# Fitting a minibinder to a DUF6894 domain

How does a small helical protein grip a surface where oily and charged side chains lie side by side? The site on this DUF6894 domain-containing protein from Sphingomonadaceae offers hydrophobic residues from strands and a helix, bordered by acids and arginines. A binder has to cover the nonpolar part while finding partners for the polar groups it pulls away from water.

Target sequence: MDFFCASGICSWRRRRRFGTPPEMARYYFHLHECGRIIHDDEGSELPTLDAARDRAVREARAIMSAEVAQGRLCLGCNIEVLDVRGRLAANIPFKEALALSGI

Starting binder, 87 residues: QKKLSDKDATKIAKAVAREYARSGDEDKALEVLLELGKEFGLDPEKVKREFYKALDILKEAGLSEITKVLNGLALIKFFRKFILRLQ

Modelled complex:
């Protein structure tokens, strides 16, 4: 909200001129696992790239948790996040989704 | 009977994971797996037995809910590996 005056008329206006909700963008989360790809054909609408990156990190941690429960862990996997035009928006290697110690 | 390819396993895994995440109902998710697995000659009794054993691993680790959320990649990968082991 900003206050401004024009032609003798003063009013409050929204700081962002559009007056619309934040734009959602669709992102696709593709899992790369040692030469195989599980494609995200549907995608998800998210408000920001930071939200998409955060989701990819949380998804990587969920995958690794289920693998560890089965006695396995592949740190060489990654999640590629693409936009609707197929451009790389983010890439999350699994080892970057963890803080590893004792190795 | 068709040979189960990696693409077939992925498609089935996505369908099973979607149903399990939607309903939270193991029996409904198993029904999807049994129906889609018919053309690949998967033994229904082995599938049923191994399916519940596999889900019990997730439950005992406290991972049932975390694998159902987000984009479902963890659940899809879990079911895909399970399906490929049934061959």
């Amino acid at each position: 909200m900003d206050f401004f005056c024009a032609s003798g008329i003063c009013s409050w206006r929204r700081r962002r001129r559009f007056g619309t909700p934040p734009e959602m963008a669709r992102y696709y989360f593709h899992l790369h696992e040692c030469g195989r790809i599980i494609h995200d054909d549907e995608g998800s609408e998210l408000p920001t790239l930071d939200a998409a990156r955060d989701r990819a990190v949380r998804e990587a941690r969920a995958i690794m948790s289920a693998e560890v429960a089965q006695g396995r862990l592949c740190l060489g996997c990654n999640i590629e996040v693409l936009d609707v035009r197929g451009r790389l928006a983010a890439n999350i290697p699994f080892k970057e989704a963890l803080a590893l110690s004792g190795i | 009977q068709k040979k189960l390819s990696d693409k077939d396993a992925t498609k089935i895994a996505k369908a099973v994971a979607r149903e399990y995440a939607r309903s939270g109902d193991e029996d409904k998710a198993l029904e999807v797996l049994l129906e889609l697995g018919k053309e690949f000659g998967l033994d229904p009794e082995k599938v049923k037995r191994e399916f519940y054993k596999a889900l019990d691993i997730l439950k005992e680790a406290g991972l049932s809910e975390i694998t159902k959320v987000l984009n479902g990649l963890a659940l899809i990968k879990f079911f895909r590996k399970f399906i490929l082991r049934l061959q």

Every structure and outcome here comes from prediction, with no affinity measured. Each variant is compared with its parent, the best design up to that point.

## 1. N71W

Is N71W predicted to improve or worsen binding? It worsens it. The binder's N71, in the loop before helix 4, lies against target F29 and hydrogen bonds to target S44 and R55, while its backbone bonds to target E59. With tryptophan, no reliable pose emerges. The large ring probably cannot fit a polar niche that suits a small amide. The starting design remains the parent.

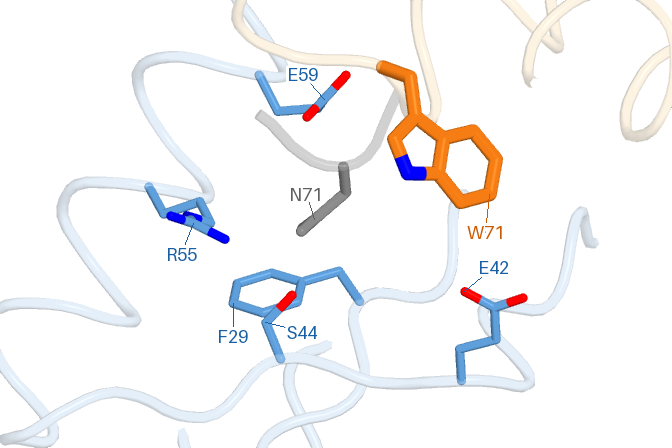
N71W, overlaid on the parent's pose near target F29, E42, S44, R55 and E59, with the old side chain gray, the new one orange and target residues blue. Only one of the repeated predictions is pictured each time, with dashes for its possible hydrogen bonds; the discussion ignores those that don't recur across predictions.

## 2. R18K and G72S

Do R18K and G72S together improve the modelled fit? Yes, predicted binding improves. On binder helix 1, lysine keeps arginine's salt bridge to target E42. In the binder loop, G72 only grazes target E59, whereas serine hydrogen bonds to it, as a small hydroxyl readily does with a carboxylate.

The backbone of binder N71 also gains a bond to target R55, while binder I57 leaves target A69 and binder L70 leaves target R58 and E59. Serine's bond is a plausible source of the gain, but this variant cannot separate the changes. Both are carried forward.

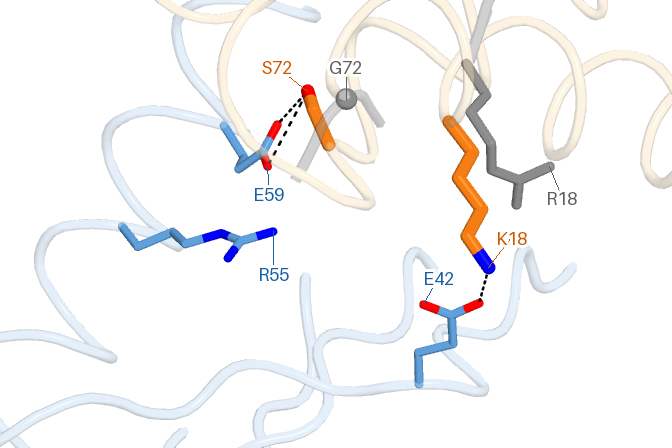
G72S and R18K with target E42, R55 and E59.

## 3. E60M

Does E60M make the binder stickier in the model? No, it is about equally sticky. Position 60, on binder helix 3, has no lasting contact with the target as either glutamate or methionine, so no interaction is made or broken there. The parent keeps E60.

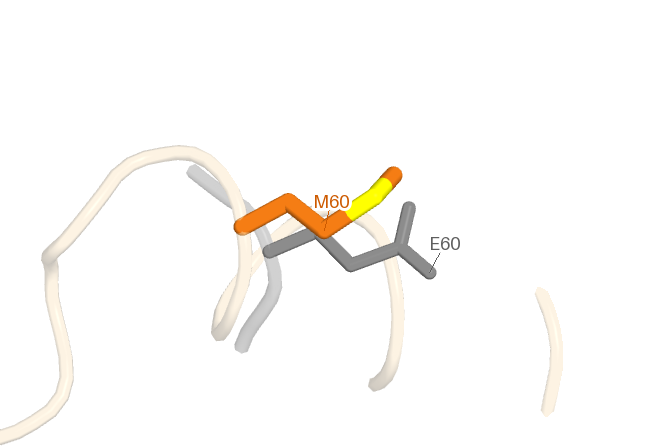
E60M, with no target residue near enough to draw.

## 4. A74K

Is the A74K variant predicted to bind more strongly or more weakly than its parent? Far more weakly. A74, near the start of binder helix 4, nestles against target A62 and hydrogen bonds through its backbone to target E59. The lysine variant has no dependable pose. A positive charge near E59 might seem attractive, but this close approach probably leaves room for little more than a methyl group. Alanine stays.

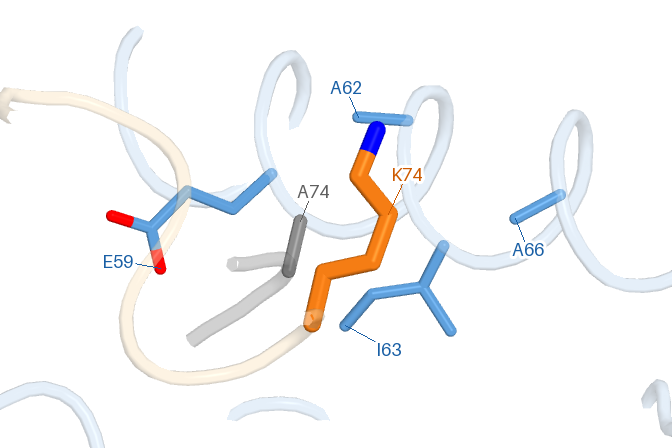
A74K with target E59, A62, I63 and A66.

## 5. L73T

What does L73T do to predicted binding? It makes it much worse. L73, on binder helix 4, fills the hydrophobic patch formed by target F29, L31 and I79, and its backbone also bonds to target E59. With threonine, the binder cannot be placed with confidence. This shorter, more polar residue would likely underfill the patch, and its branching is less favorable in a helix. Leucine is retained.

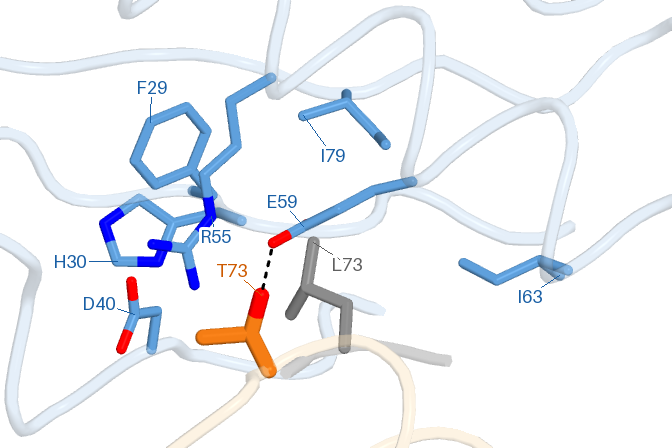
L73T with target F29, H30, D40, R55, E59, I63 and I79.

## 6. L63R

Does L63R improve complementarity in the model? No, predicted binding worsens sharply. The binder's loop residue L63 rests on target A62 and A66, and the arginine variant yields no trustworthy pose. These alanines present a nonpolar stretch of helix that suits leucine and presumably offers little to a charged guanidinium group. The parent is unchanged.

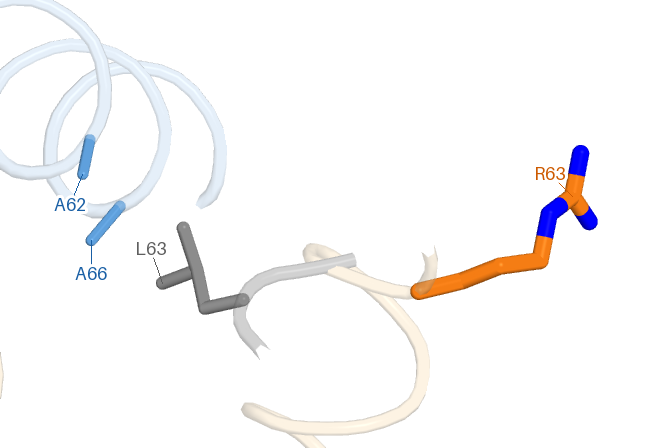
L63R overlaid on the parent's pose, beside target A62 and A66.

## 7. V69P

Is V69P expected to make the binder stickier? Yes, stickier. In the binder loop, V69 only brushes target R55 and E59, while proline settles against R55. Nearby, binder N71 gains hydrogen bonds to target D40 and the backbone of target G43, and binder A61 comes to rest on target A66. Proline restricts the backbone, so it may hold the loop in a shape that presents N71 well. The change joins the parent.

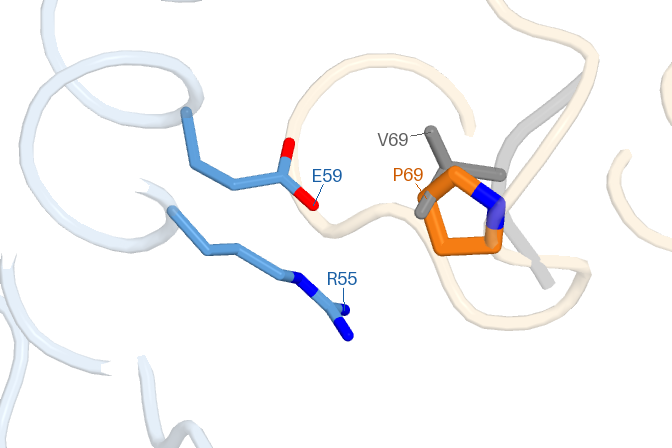
V69P with target R55 and E59.

## 8. N71G

Should N71G give a stronger or weaker binder than the parent? A far weaker one, by prediction. Binder N71 bonds to target D40, G43 and, through its own backbone, R55; glycine keeps no persistent contact. Binder P69 also loses target R55, and binder S72 loses its bond to target E59. Removing the amide and adding flexibility seems to unsettle the neighboring loop. Asparagine stays.

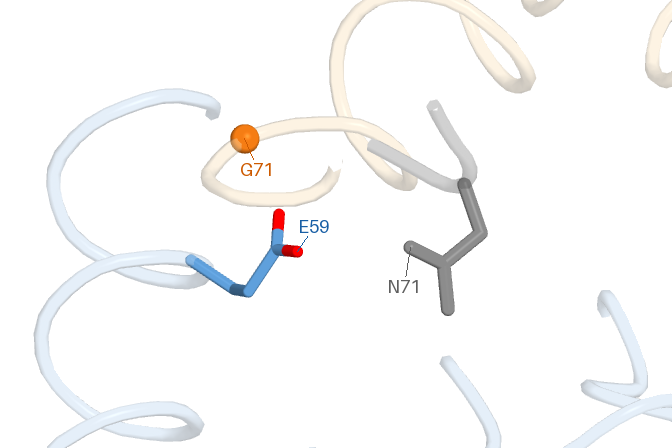
N71G near target E59, with the parent overlaid on the variant's pose.

## 9. L70D

Does L70D help or hurt modelled binding? It hurts considerably. Neither leucine nor aspartate at this binder loop position holds a steady contact with the target, but neighboring N71 loses its bond to the backbone of target G43. The effect may be indirect, through altered loop shape or an added negative charge near an acidic part of the target. The parent keeps L70.

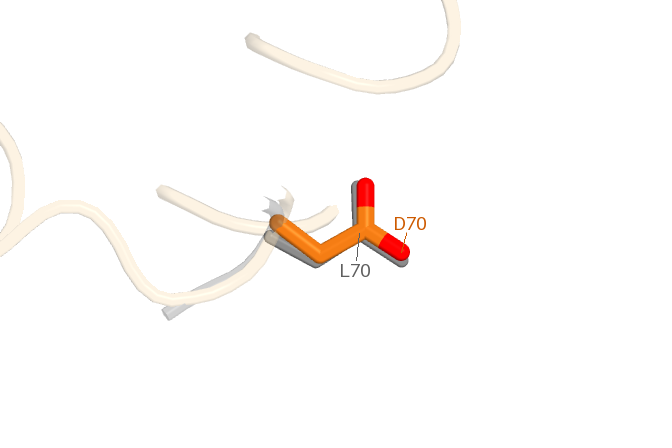
L70D, with no target residue within drawing distance.

## 10. L63R

Does L63R improve the predicted fit now that the parent carries P69? No, it is again far worse. Arginine gives up leucine's contacts with target A62 and A66 and finds no stable replacement. Binder L73 and A74 gain packing on target E59 and I63 respectively, but binder A61 loses target A66, binder P69 loses target R55, and binder N71 loses target D40. This again suggests that the alanines favor a nonpolar partner. L63 remains.

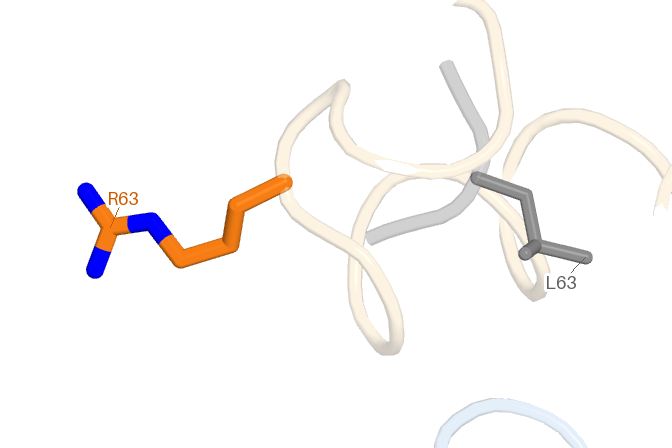
L63R, with the parent overlaid on the variant's pose and no target residue close enough to show.

## 11. A61T and N71G

Do A61T and N71G together make the modelled binder stickier? No, much less sticky. On binder helix 3, A61 sits against target A66, whereas threonine merely skims target A69. Glycine again forfeits N71's bonds to target D40, G43 and R55. Binder P69 slips off target R55, though binder A74 gains target I63. N71G alone already causes a large predicted loss on this parent, so threonine's own effect is unclear. Neither change is kept.

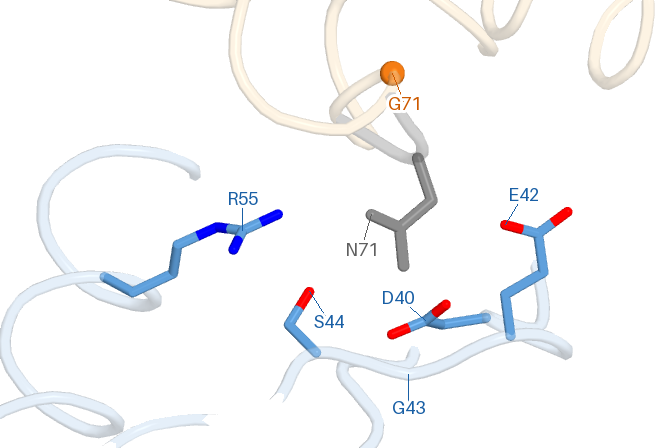
N71G, from the variant also carrying A61T, with target D40, E42, G43, S44 and R55.

## 12. E60M

On the parent with P69, is E60M predicted to bind more strongly or more weakly? More strongly. Binder position 60 still makes no lasting target contact with either side chain, though its neighbor A61 gains packing against target S65. The contacts do not really explain why a previously neutral change now helps; a subtle adjustment of helix 3 is one possibility. M60 is carried forward.

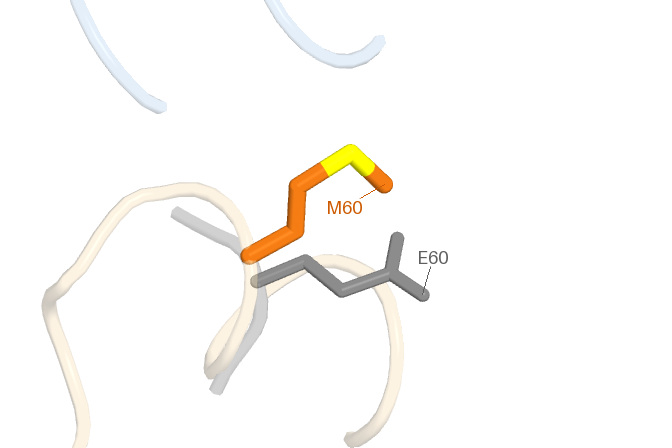
E60M, without any target residue close enough to appear.

## 13. L70D

With M60 in place, does L70D improve or worsen predicted binding? It worsens it. Binder L70 has no steady partner on the target, while aspartate now lies near target E42, placing like charges together. Binder A74 gains contact with target I63, evidently without making up the loss. Repulsion may contribute, although the earlier D70 variant lacks this close approach, so an effect on loop shape remains plausible. Leucine stays.

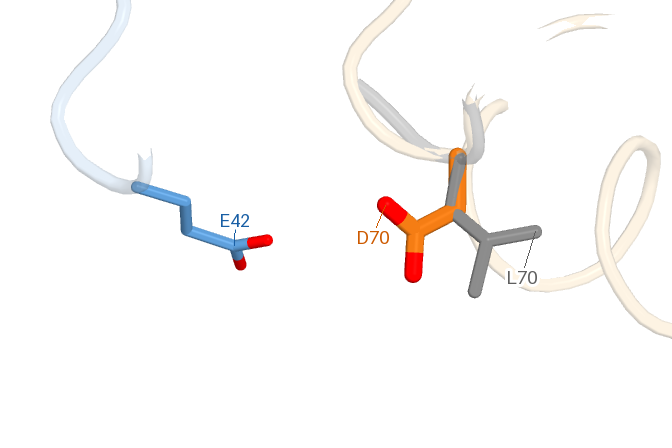
L70D beside target E42.

## 14. L70D and F78L

Does pairing L70D with F78L improve complementarity? No, predicted binding falls steeply. Binder D70 only grazes target R55, where leucine had no steady contact. On binder helix 4, F78 lightly touches target A66 and Q70, and leucine retains just the brush with Q70.

Binder A61 loses its backbone bond to target S65, and binder A61 and L63 both lose target A66. New contacts from binder I57, L73 and A74, to target A66, E59 and I63 respectively, do not compensate. The drop exceeds that of L70D alone on this parent, suggesting that the smaller residue at 78 adds a cost in this pairing. Both changes are dropped.

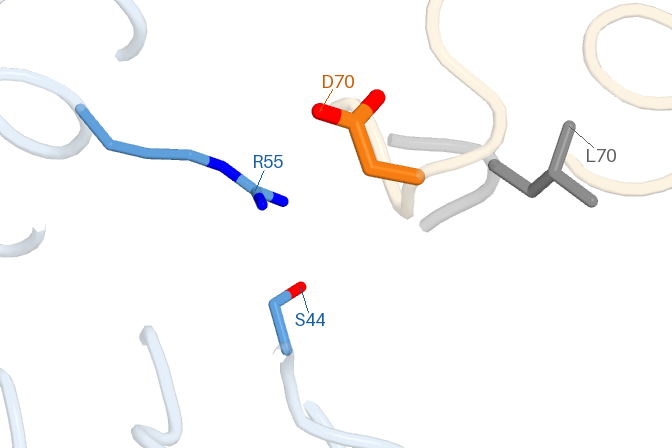
L70D, from the variant also carrying F78L, with target S44 and R55.

## 15. K81D

Does K81D make the binder stickier in the prediction? Yes, it does. K81, on binder helix 4, forms a salt bridge with target E67 but lies near the positive target R72. Aspartate gives up both the bridge and that repulsion, and itself sits near the negative target E33.

Elsewhere, binder R80 gains a salt bridge to target E33, binder I76 packs against target I38, and binder F78 meets target A66, while binder K77 loses its packing against target E33. The benefit probably comes from relief near R72 and this resettling of the helix, since aspartate gains no attractive contact of its own. D81 enters the parent.

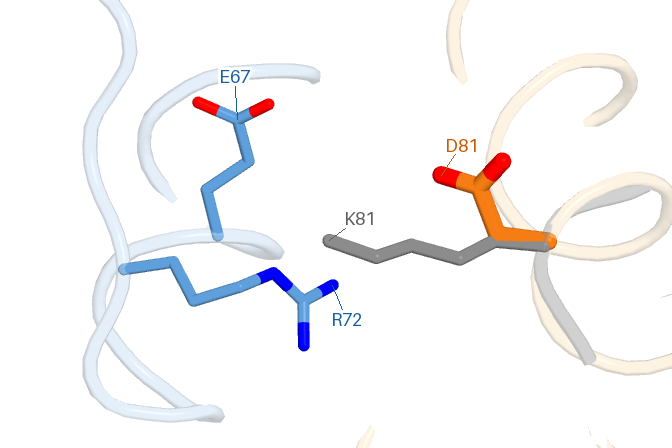
K81D with target E67 and R72.

## 16. S72N

Is S72N a stronger or weaker binder than its parent in the model? Much weaker. The binder's loop residue S72 hydrogen bonds to target E59, but asparagine makes only glancing contact with target R55 and E59. Binder F78 also loses target A66. Asparagine can donate hydrogen bonds too, so the likely problem is geometry: its longer side chain misses a partner that serine reaches. Serine is kept.

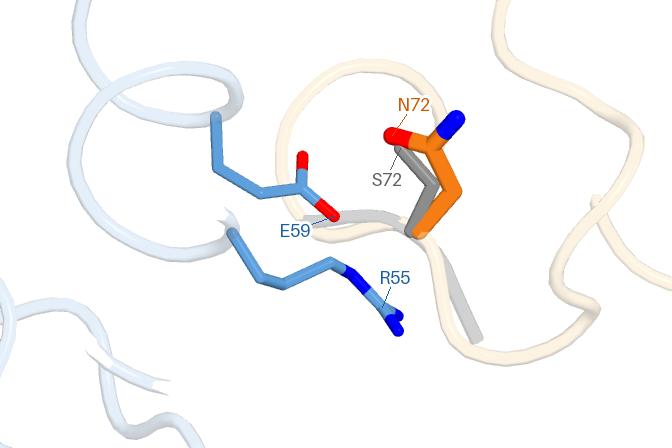
S72N with target R55 and E59.

## 17. K18R

Does K18R improve or worsen predicted binding? Neither; it looks neutral. Lysine and arginine on binder helix 1 each form the salt bridge with target E42, so either positive residue appears to serve. This suggests that G72S supplied the gain in variant 2, although the parent has changed since. K18 stays.

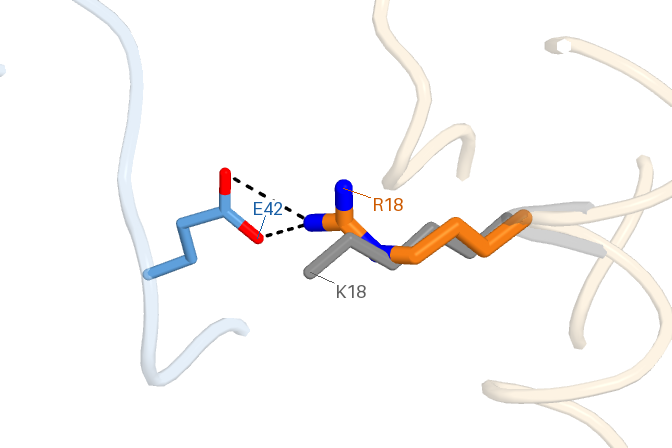
K18R with target E42.

## What does this target want from a binder?

The best design overall is variant 15, which carries R18K, E60M, V69P, G72S and K81D. Its interface is modelled with confidence, and it is predicted to bind far better than the starting design.

Final sequence: QKKLSDKDATKIAKAVAKEYARSGDEDKALEVLLELGKEFGLDPEKVKREFYKALDILKMAGLSEITKPLNSLALIKFFRDFILRLQ

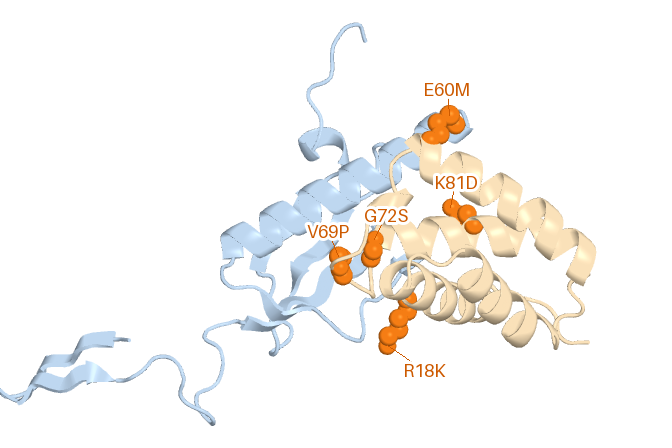
The final complex, with the target pale blue, the binder pale orange and side chains that differ from the start as orange spheres.

The predictions favor a closely fitted hydrophobic center. Binder L73 covers target F29, L31, I38 and I79, a small binder A74 fits against target A62 and I63, and a nonpolar binder L63 covers target A62 and A66. The backbones of binder L73 and A74 both bond to target E59.

In the loop leading into helix 4, they favor binder P69 against target R55, binder N71 for hydrogen bonds to target D40 and G43, and a short hydroxyl at binder 72 for target E59. Leucine at binder 70 and methionine at binder 60 are preferred in the later parents despite having no steady target contact.

Around the edge, either lysine or arginine at binder 18 suits target E42, and aspartate fares better than lysine at binder 81. The model also pairs binder D6 with target R36, binder K14 with target D41, binder K77 with target E33 and E67, and binder R80 with target E33, though no variant changes these residues.

The predictions argue against long charged side chains at binder 63 and 74, aspartate at 70, tryptophan or glycine at 71, asparagine at 72, and a shorter polar residue in place of leucine at 73.